Mutating an antibody against ApaG

The target was the bacterial protein ApaG: MHTTDSQPSARPDTPPDIEVIAVPTFLAQHSDVTQNRFVFAYSITLHNRGHEAARLLERHWIITHADGQTEVVRGPGVVGEQPLLEPGASYTYSSGAVIPTPVGTMHGDYLFVRANGERFTVPIPSFTLSIPRVLH

The starting antibody Fv, numbered sequentially along each chain, was: VH: QVHLEESGGGLVKPGGSLRLSCVASGFTIDDYEMSWIRQAPGKGLEWLSYINGRLGLKSNADSMKGRFTISRDNARSSLYLQVHSLRVEDTAVYYCARGEYEQLNWGGPLDHWGQGTLVTVSS VL: QSALTQPPSASGTPGQRVTISCSGSSSNLDIDHIHWYQQLPGTAPKLLIYSNSNRPSGVPDRFSGSRSGTSASLAISGLRSEDEADYYCAAWVVGELQYVFGTGTKVTVL

A model of the two together, with the target as the first chain:
């Protein structure tokens, strides 16, 4: 089932605090099908829709391969920094993943902190890593 | 204390080979992207090759394909660059540098550099 | 290797502001972040600015970076004699899995 995870309406009293948009791309020239190595780039945009600044502290990724195997990745920040997102600000970065199957998924969360020390998690919506479809 | 120390440079004749080494301390080398960069006398920085720590993914500058091979020995905390068929234009200082943490964060800065090792190719 | 283009040189007198541009061609760069490196004569490069505008610990605030699209700029305000060095921009090009250095700019303090 191909489901677009969108809320059809935005109510003023319950907007998501930080919006996460992920855009994956297959990197064919860096992949090696004979070795079962499939390389993907992904671009992440974080947009602070809240009214308070928040600093990204940690990332947490769960990567699932088409064979059902999973890989968990945790670490501080993203691309060598812990950005502070002011209200209304956006931050975009790119990175990559290598999986042993031509299809997989990624999801996870980010850990953020507010100026008052309150910590909260922001879910990363699941997205598919897939090679381009091949006509038969 | 993050530290990188290159070795293996020296004087070599054209057509020769060298293996450059970089010993890392203060961090777990396979948790980071690692790169080799060179700088010919009086010239700019030229990125040569990189290895992603956990996945062992490699990428090379197009000009280096077939002559340079990056590799890593996690047990010895060491990065290597095998250089074949050396030419006079390969004369340069060769640096190793630490890049981004973890295989899922590409595009970070090279935040620690070694002091470099000089390779001189002279007939 | 497609490069980030920088002016070959820039100069100023002490106390002046010097800017260095860094430009990529639109056809070869899918870049997220520009980093800047300082190389003092006879030394290894040092990270100066990362992710367009951030300063690592120990880098004076008279160094600043900015970015617009595929172009970036490094500014040195209050120029000092110790700022005489070579400066390189750099970026990861996602679609090519390449780390690309700019052509380099020699800053001279007059």

Every structure and outcome described here came from a computational prediction rather than an experiment.

We began with VH E102P, in CDR-H3, which was predicted to be harmful. Glu102 had only grazed the target's Arg59, and the mutant could not be placed reliably. Proline removes the charge and constrains the backbone, and either might have unsettled the loop.

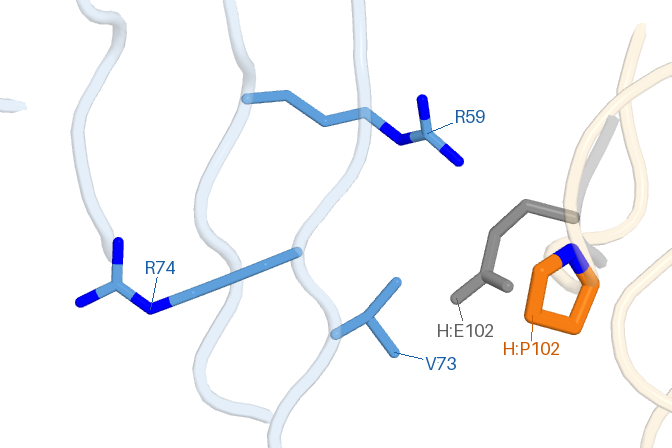
VH E102P near the target's Arg59, Val73 and Arg74, with the old side chain in gray, the new one in orange and target residues in blue. Throughout, dashed lines are the polar contacts of just the one model drawn; only those that persist from model to model count as bonds in the text.

Round two paired VH N105F with the framework mutation VL Y50H, and the result was expected to be a weaker binder than the incumbent, still the starting design. The backbone of VH Asn105 had hydrogen-bonded to the target's Ser95, while VL Tyr50 brushed its Gly80. With no trustworthy pose for the variant, we could not tell which mutation mattered.

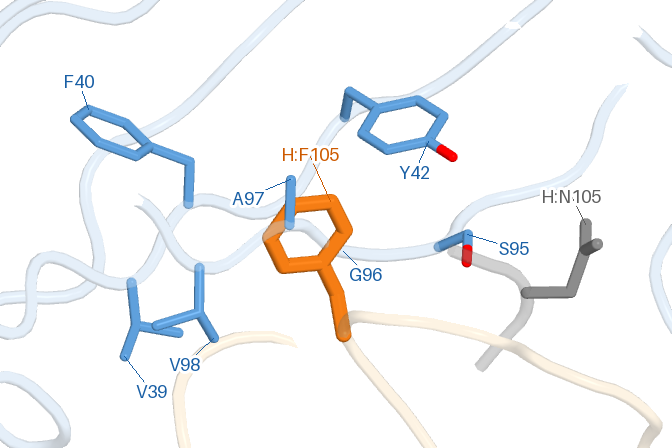
VH N105F, laid onto the earlier design's pose, near the target's Tyr42, Ser95 and Gly96.

VH L57S, in CDR-H2, came next and was predicted to be harmful. Leu57 had rested against the target's Val39. The mutant's position was uncertain, but a small polar serine would plausibly give up that hydrophobic contact.

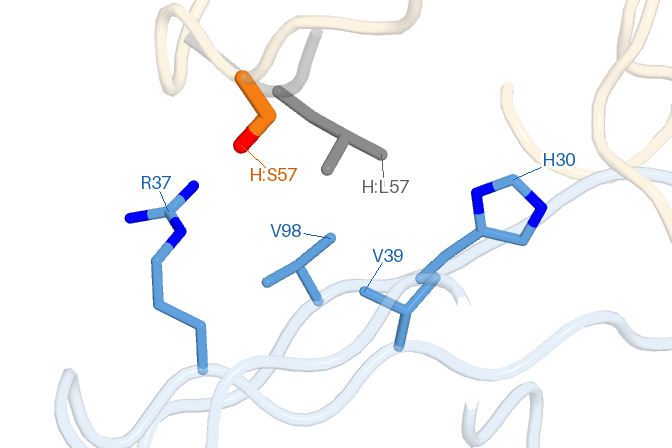
VH L57S, laid onto the earlier design's pose, near the target's Val39 and Val98.

Round four combined VH E102A, VH N105S and VL V94L, and was probably harmful in the prediction. The original residues had, respectively, skimmed the target's Arg59, made a backbone hydrogen bond to its Ser95 and packed against its Ser94. No dependable pose emerged to explain the result.

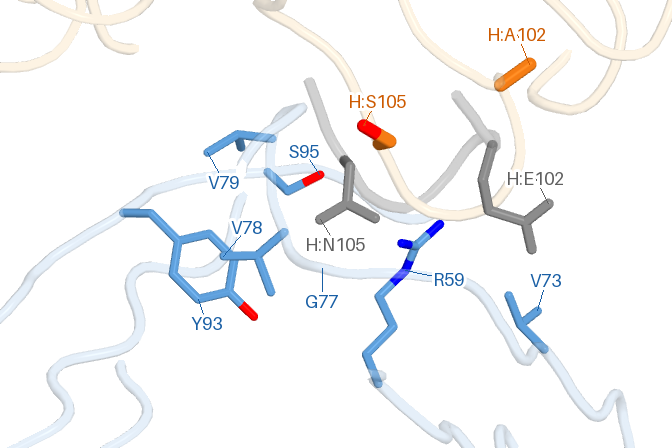
VH N105S and E102A near the target's Arg59, Val79 and Ser95.

With VH L104S and VL L97H, the antibody was expected to be a much weaker binder. VH Leu104 had nestled among the target's Tyr42, Trp61, Ile63, Val73 and Ala97, and VL Leu97 had lain against its Leu27 and His30. The variant had no reliable pose. Making both leucines polar may have sacrificed too much nonpolar contact at once.

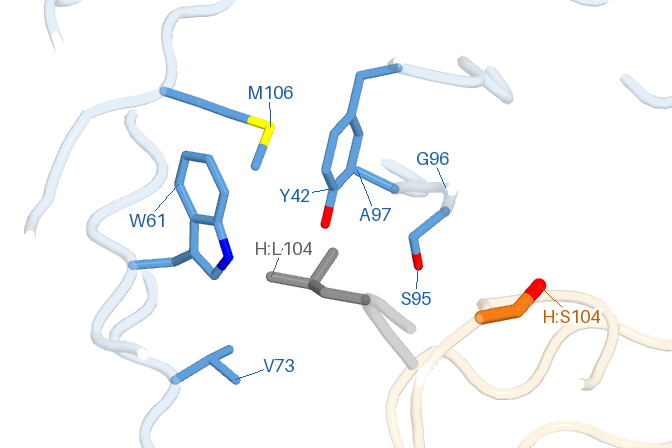
VH L104S, laid onto the earlier design's pose, near the target's Tyr42, Trp61 and Val73.

Round six brought VH G56F, VL D32T and VL S51N, together predicted to be very helpful. VH Gly56 had had no stable contact, whereas Phe56 hydrogen-bonded through its backbone to the target's Arg37. VL Thr32 lightly met the target's Ser94 instead of Thr92 and Tyr93, and VL Asn51 traded the serine's hydrogen bond with the target's Glu81 for packing against Gly80.

Elsewhere, VH Trp106 and VL His33 gained hydrogen bonds to the target's backbone at Gly96 and Val79 respectively, though VL Leu97 left its Leu27. This suggested a broad resettling of the interface, attributable to no single mutation. The variant became the incumbent.

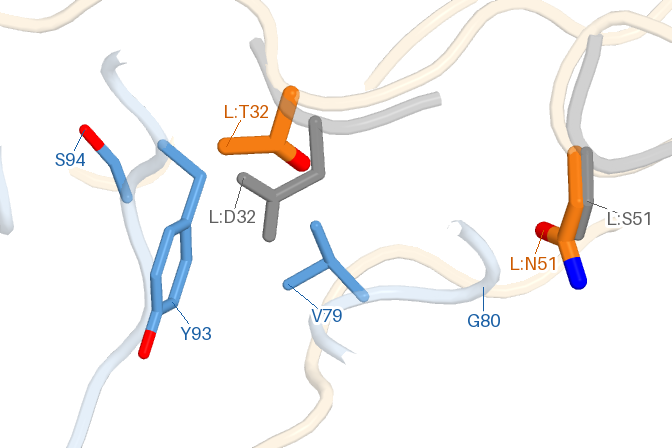
VL D32T and S51N, with the old binder laid onto the new pose, near the target's Val79, Gly80, Tyr93 and Ser94.

VL G95Y, in CDR-L3, was expected to give a stronger binder. Glycine had hardly reached the target's Leu27 and Ala41, but tyrosine packed against Thr25 and Ala41. The ring apparently covered unused strand surface, outweighing the loss of VH contacts with the target's Val98, Met106 and Ser95. This mutation was carried forward too.

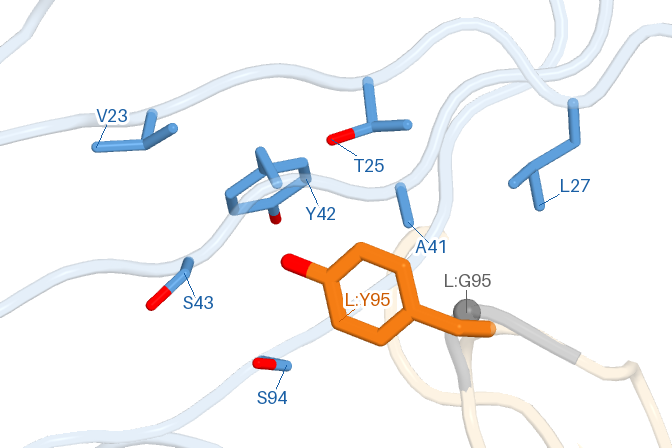
VL G95Y near the target's Thr25, Leu27 and Ala41.

Round eight, VH W106S, was predicted to be severely harmful. This CDR-H3 tryptophan had spread across the target's Val39, Gly96, Ala97 and Val98, and the mutant could not be positioned with confidence. A glycine and small hydrophobic residues offer a shallow surface that presumably suits a broad ring far better than a serine.

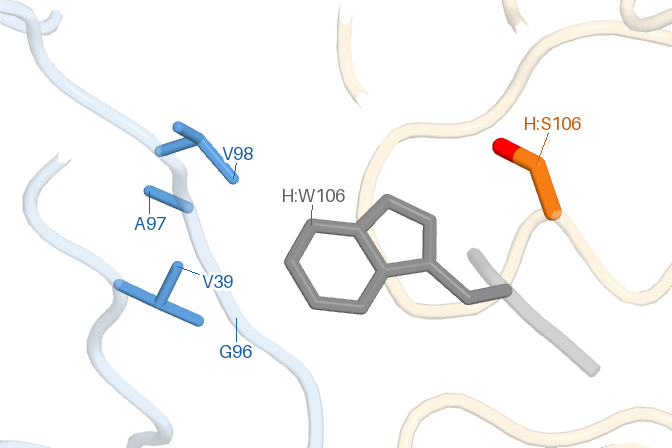
VH W106S near the target's Val39, Gly96, Ala97 and Val98.

The combination of VH L55Y, VH N105S and VL Y95K was expected to be a far weaker binder. VH Tyr55 only skimmed the target's Arg37, much as leucine had. VH Ser105 lost the asparagine's packing on the target's Val79, and VL Lys95 kept its Ala41 but not Thr25. VH Leu57 also slipped off the target's Val98. New contacts elsewhere, with the target's Met106 and Ser94, apparently could not compensate.

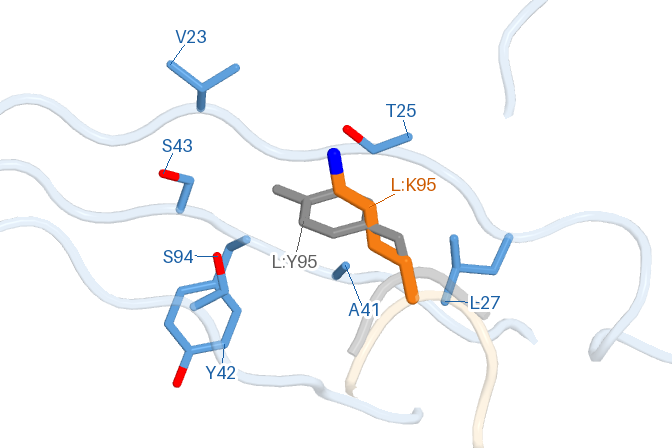
VL Y95K near the target's Thr25, Ala41 and Ser43.

In round ten, VL N54R, in CDR-L2, was predicted to be harmless, but no improvement. Asparagine had made no lasting contact, while arginine hydrogen-bonded to the backbone of the target's Gly80. An exposed bond like this may barely repay the cost of displacing water and ordering a long side chain. The incumbent stayed.

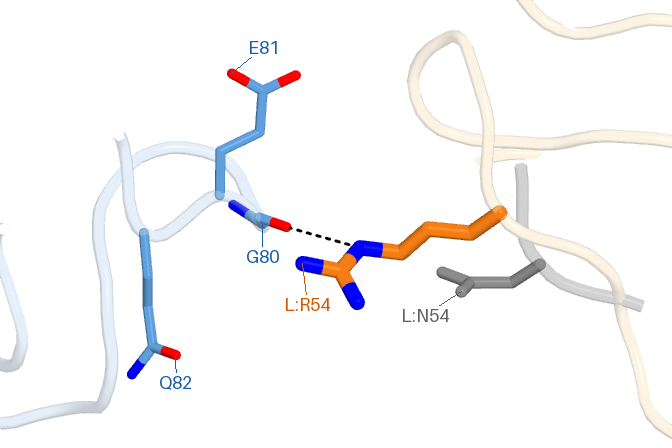
VL N54R near the target's Gly80, Glu81 and Gln82.

Next came VH F56Q, VH L104A and VL Y95N, jointly predicted to be harmful. VH Gln56 kept the backbone bond to the target's Arg37 but lacked the packing that phenylalanine had by then provided. VH Ala104 added backbone bonds to the target's Tyr42 and Gly96 while relinquishing Ile63, Val73 and Ala97, a gap partly covered by VH Gln103. VL Asn95 swapped the tyrosine's packing for a backbone bond to the target's Gln29. Extra hydrogen bonds seemed a poor exchange for three large side chains.

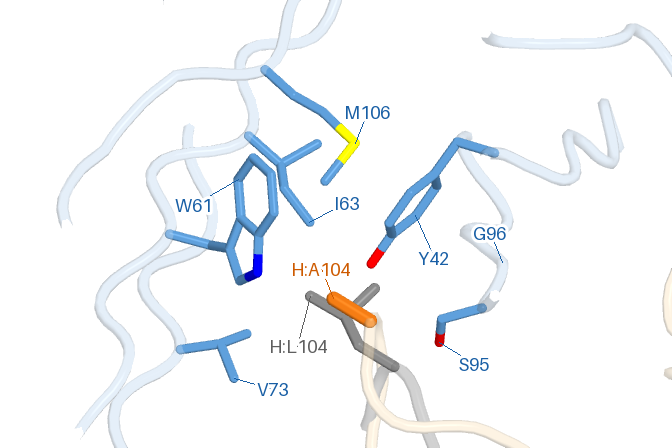
VH L104A near the target's Tyr42, Trp61, Ile63 and Val73.

Round twelve joined VH L104D to VL V94F, yielding what was expected to be a stronger binder. VH Asp104 gave up the leucine's contacts with the target's Trp61, Ile63 and Ala97, but kept Val73 and the backbone bond to Ser95. It also formed a salt bridge with the target's Arg59 and a backbone-to-backbone bond with Gly96. The neighboring arginine probably made a charge acceptable at this otherwise hydrophobic site.

VL Phe94 extended the valine's footprint on the target's Ser94 and Ser95 to Ala41 and Gly96. Beside it, VL Tyr95 gained the target's Tyr42 and a hydrogen bond to the Ser43 backbone, and VL Leu97 regained its Leu27. Either mutation could have driven the gain, and both entered the incumbent.

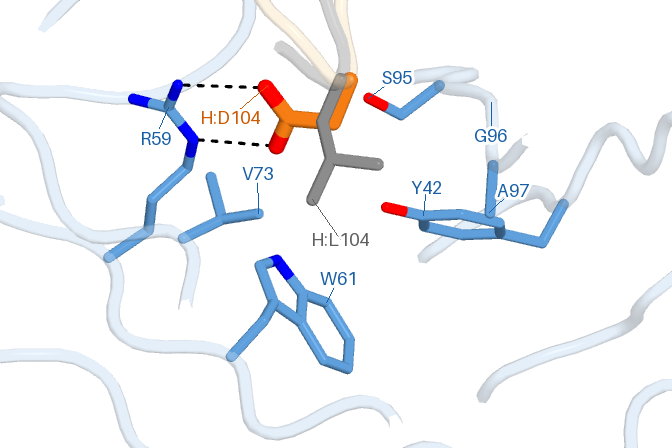
VH L104D near the target's Arg59, Val73, Ser95 and Gly96.

VH L55S, VH D104M and VL F94N were then predicted to be very harmful as a set. VH residue 55 stayed marginal. VH Met104 packed against the target's Tyr42, Ile63 and Val73 but forfeited the salt bridge and the Gly96 bond. VL Asn94 hydrogen-bonded to the target's Ser95 backbone but no longer covered Ala41 or Gly96. Despite gains at the target's Val79 and Glu81, VH Phe56 lost its Arg37 and VH Gln103 its bond to Glu71, so the damage appeared widespread.

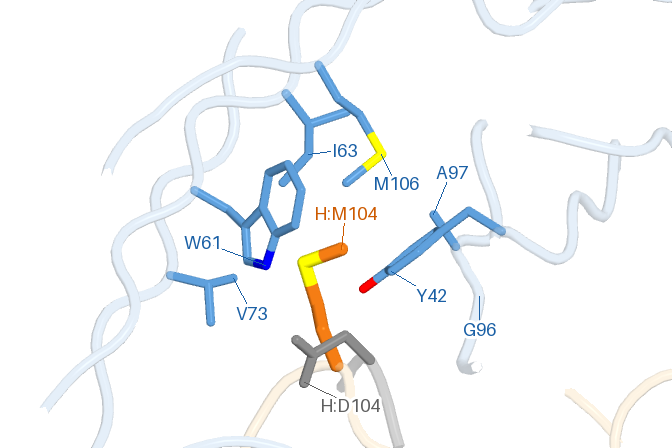
VH D104M near the target's Tyr42, Ile63 and Val73.

In round fourteen, VH W106Y left the antibody expected to be a much weaker binder. The tryptophan had still covered the target's Val39 and Gly96 through Val98, and the tyrosine variant had no credible pose. Taken with the serine result, this suggested that the patch needed the size and shape of the indole, beyond mere aromatic character.

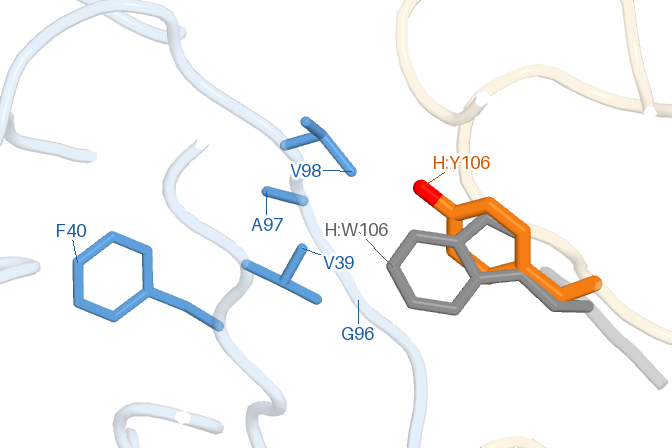
VH W106Y near the target's Val39, Gly96, Ala97 and Val98.

Round fifteen coupled VH S59T with VH E102Y and was predicted to be harmful. VH Thr59, like serine, only brushed the target's His30. VH Glu102 had by now formed a salt bridge with the target's Arg59, which tyrosine scarcely reached, and VL Tyr95 lost its hold on the target's Tyr42 and Ser43. Losing the charge was a plausible cause, consistent with the proline and alanine variants, though this pair did not isolate it.

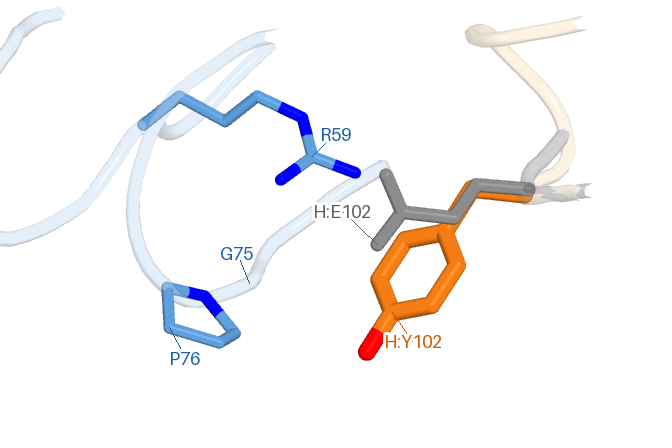
VH E102Y near the target's Arg59, Gly75 and Pro76.

The best design overall was therefore the one from round twelve, carrying VH G56F and L104D with VL D32T, S51N, V94F and G95Y. It had a confidently modelled interface and was expected to be a far stronger binder than the start.

Its sequence was: VH: QVHLEESGGGLVKPGGSLRLSCVASGFTIDDYEMSWIRQAPGKGLEWLSYINGRLFLKSNADSMKGRFTISRDNARSSLYLQVHSLRVEDTAVYYCARGEYEQDNWGGPLDHWGQGTLVTVSS VL: QSALTQPPSASGTPGQRVTISCSGSSSNLDITHIHWYQQLPGTAPKLLIYNNSNRPSGVPDRFSGSRSGTSASLAISGLRSEDEADYYCAAWVFYELQYVFGTGTKVTVL

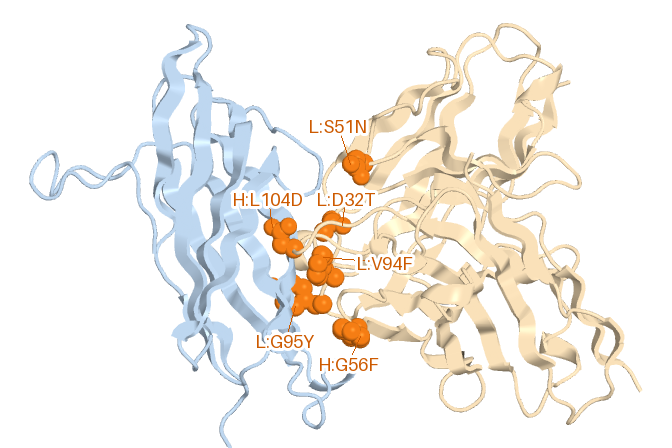
The whole final complex, with the target in pale blue, the binder in pale orange and side chains that differ from the start as orange spheres.

What did ApaG want from a binder? Above all, the predictions favored broad nonpolar side chains over its strands: tryptophan at VH 106 across the target's Val39 and Gly96 through Val98, leucine at VH 57 against its Val39, and tyrosine at VL 95 over its Thr25 and Ala41. Single mutations supported each of these.

On evidence mostly from combined mutations, they also favored acidic residues at VH 102 and 104 facing the target's Arg59, phenylalanine at VH 56 beside its Arg37, and phenylalanine at VL 94 over its Ala41 and Ser94 through Gly96. Around these, VH Gln103 held the target's Glu71, VH Asn105 and VL His33 its Val79, and VL Leu97 its Leu27 and His30.

The predictions argued against replacing VH Trp106, even with tyrosine, against removing the acids near the target's Arg59, and against trading well-packed rings for polar side chains. An added hydrogen bond at the edge of the interface was not enough by itself.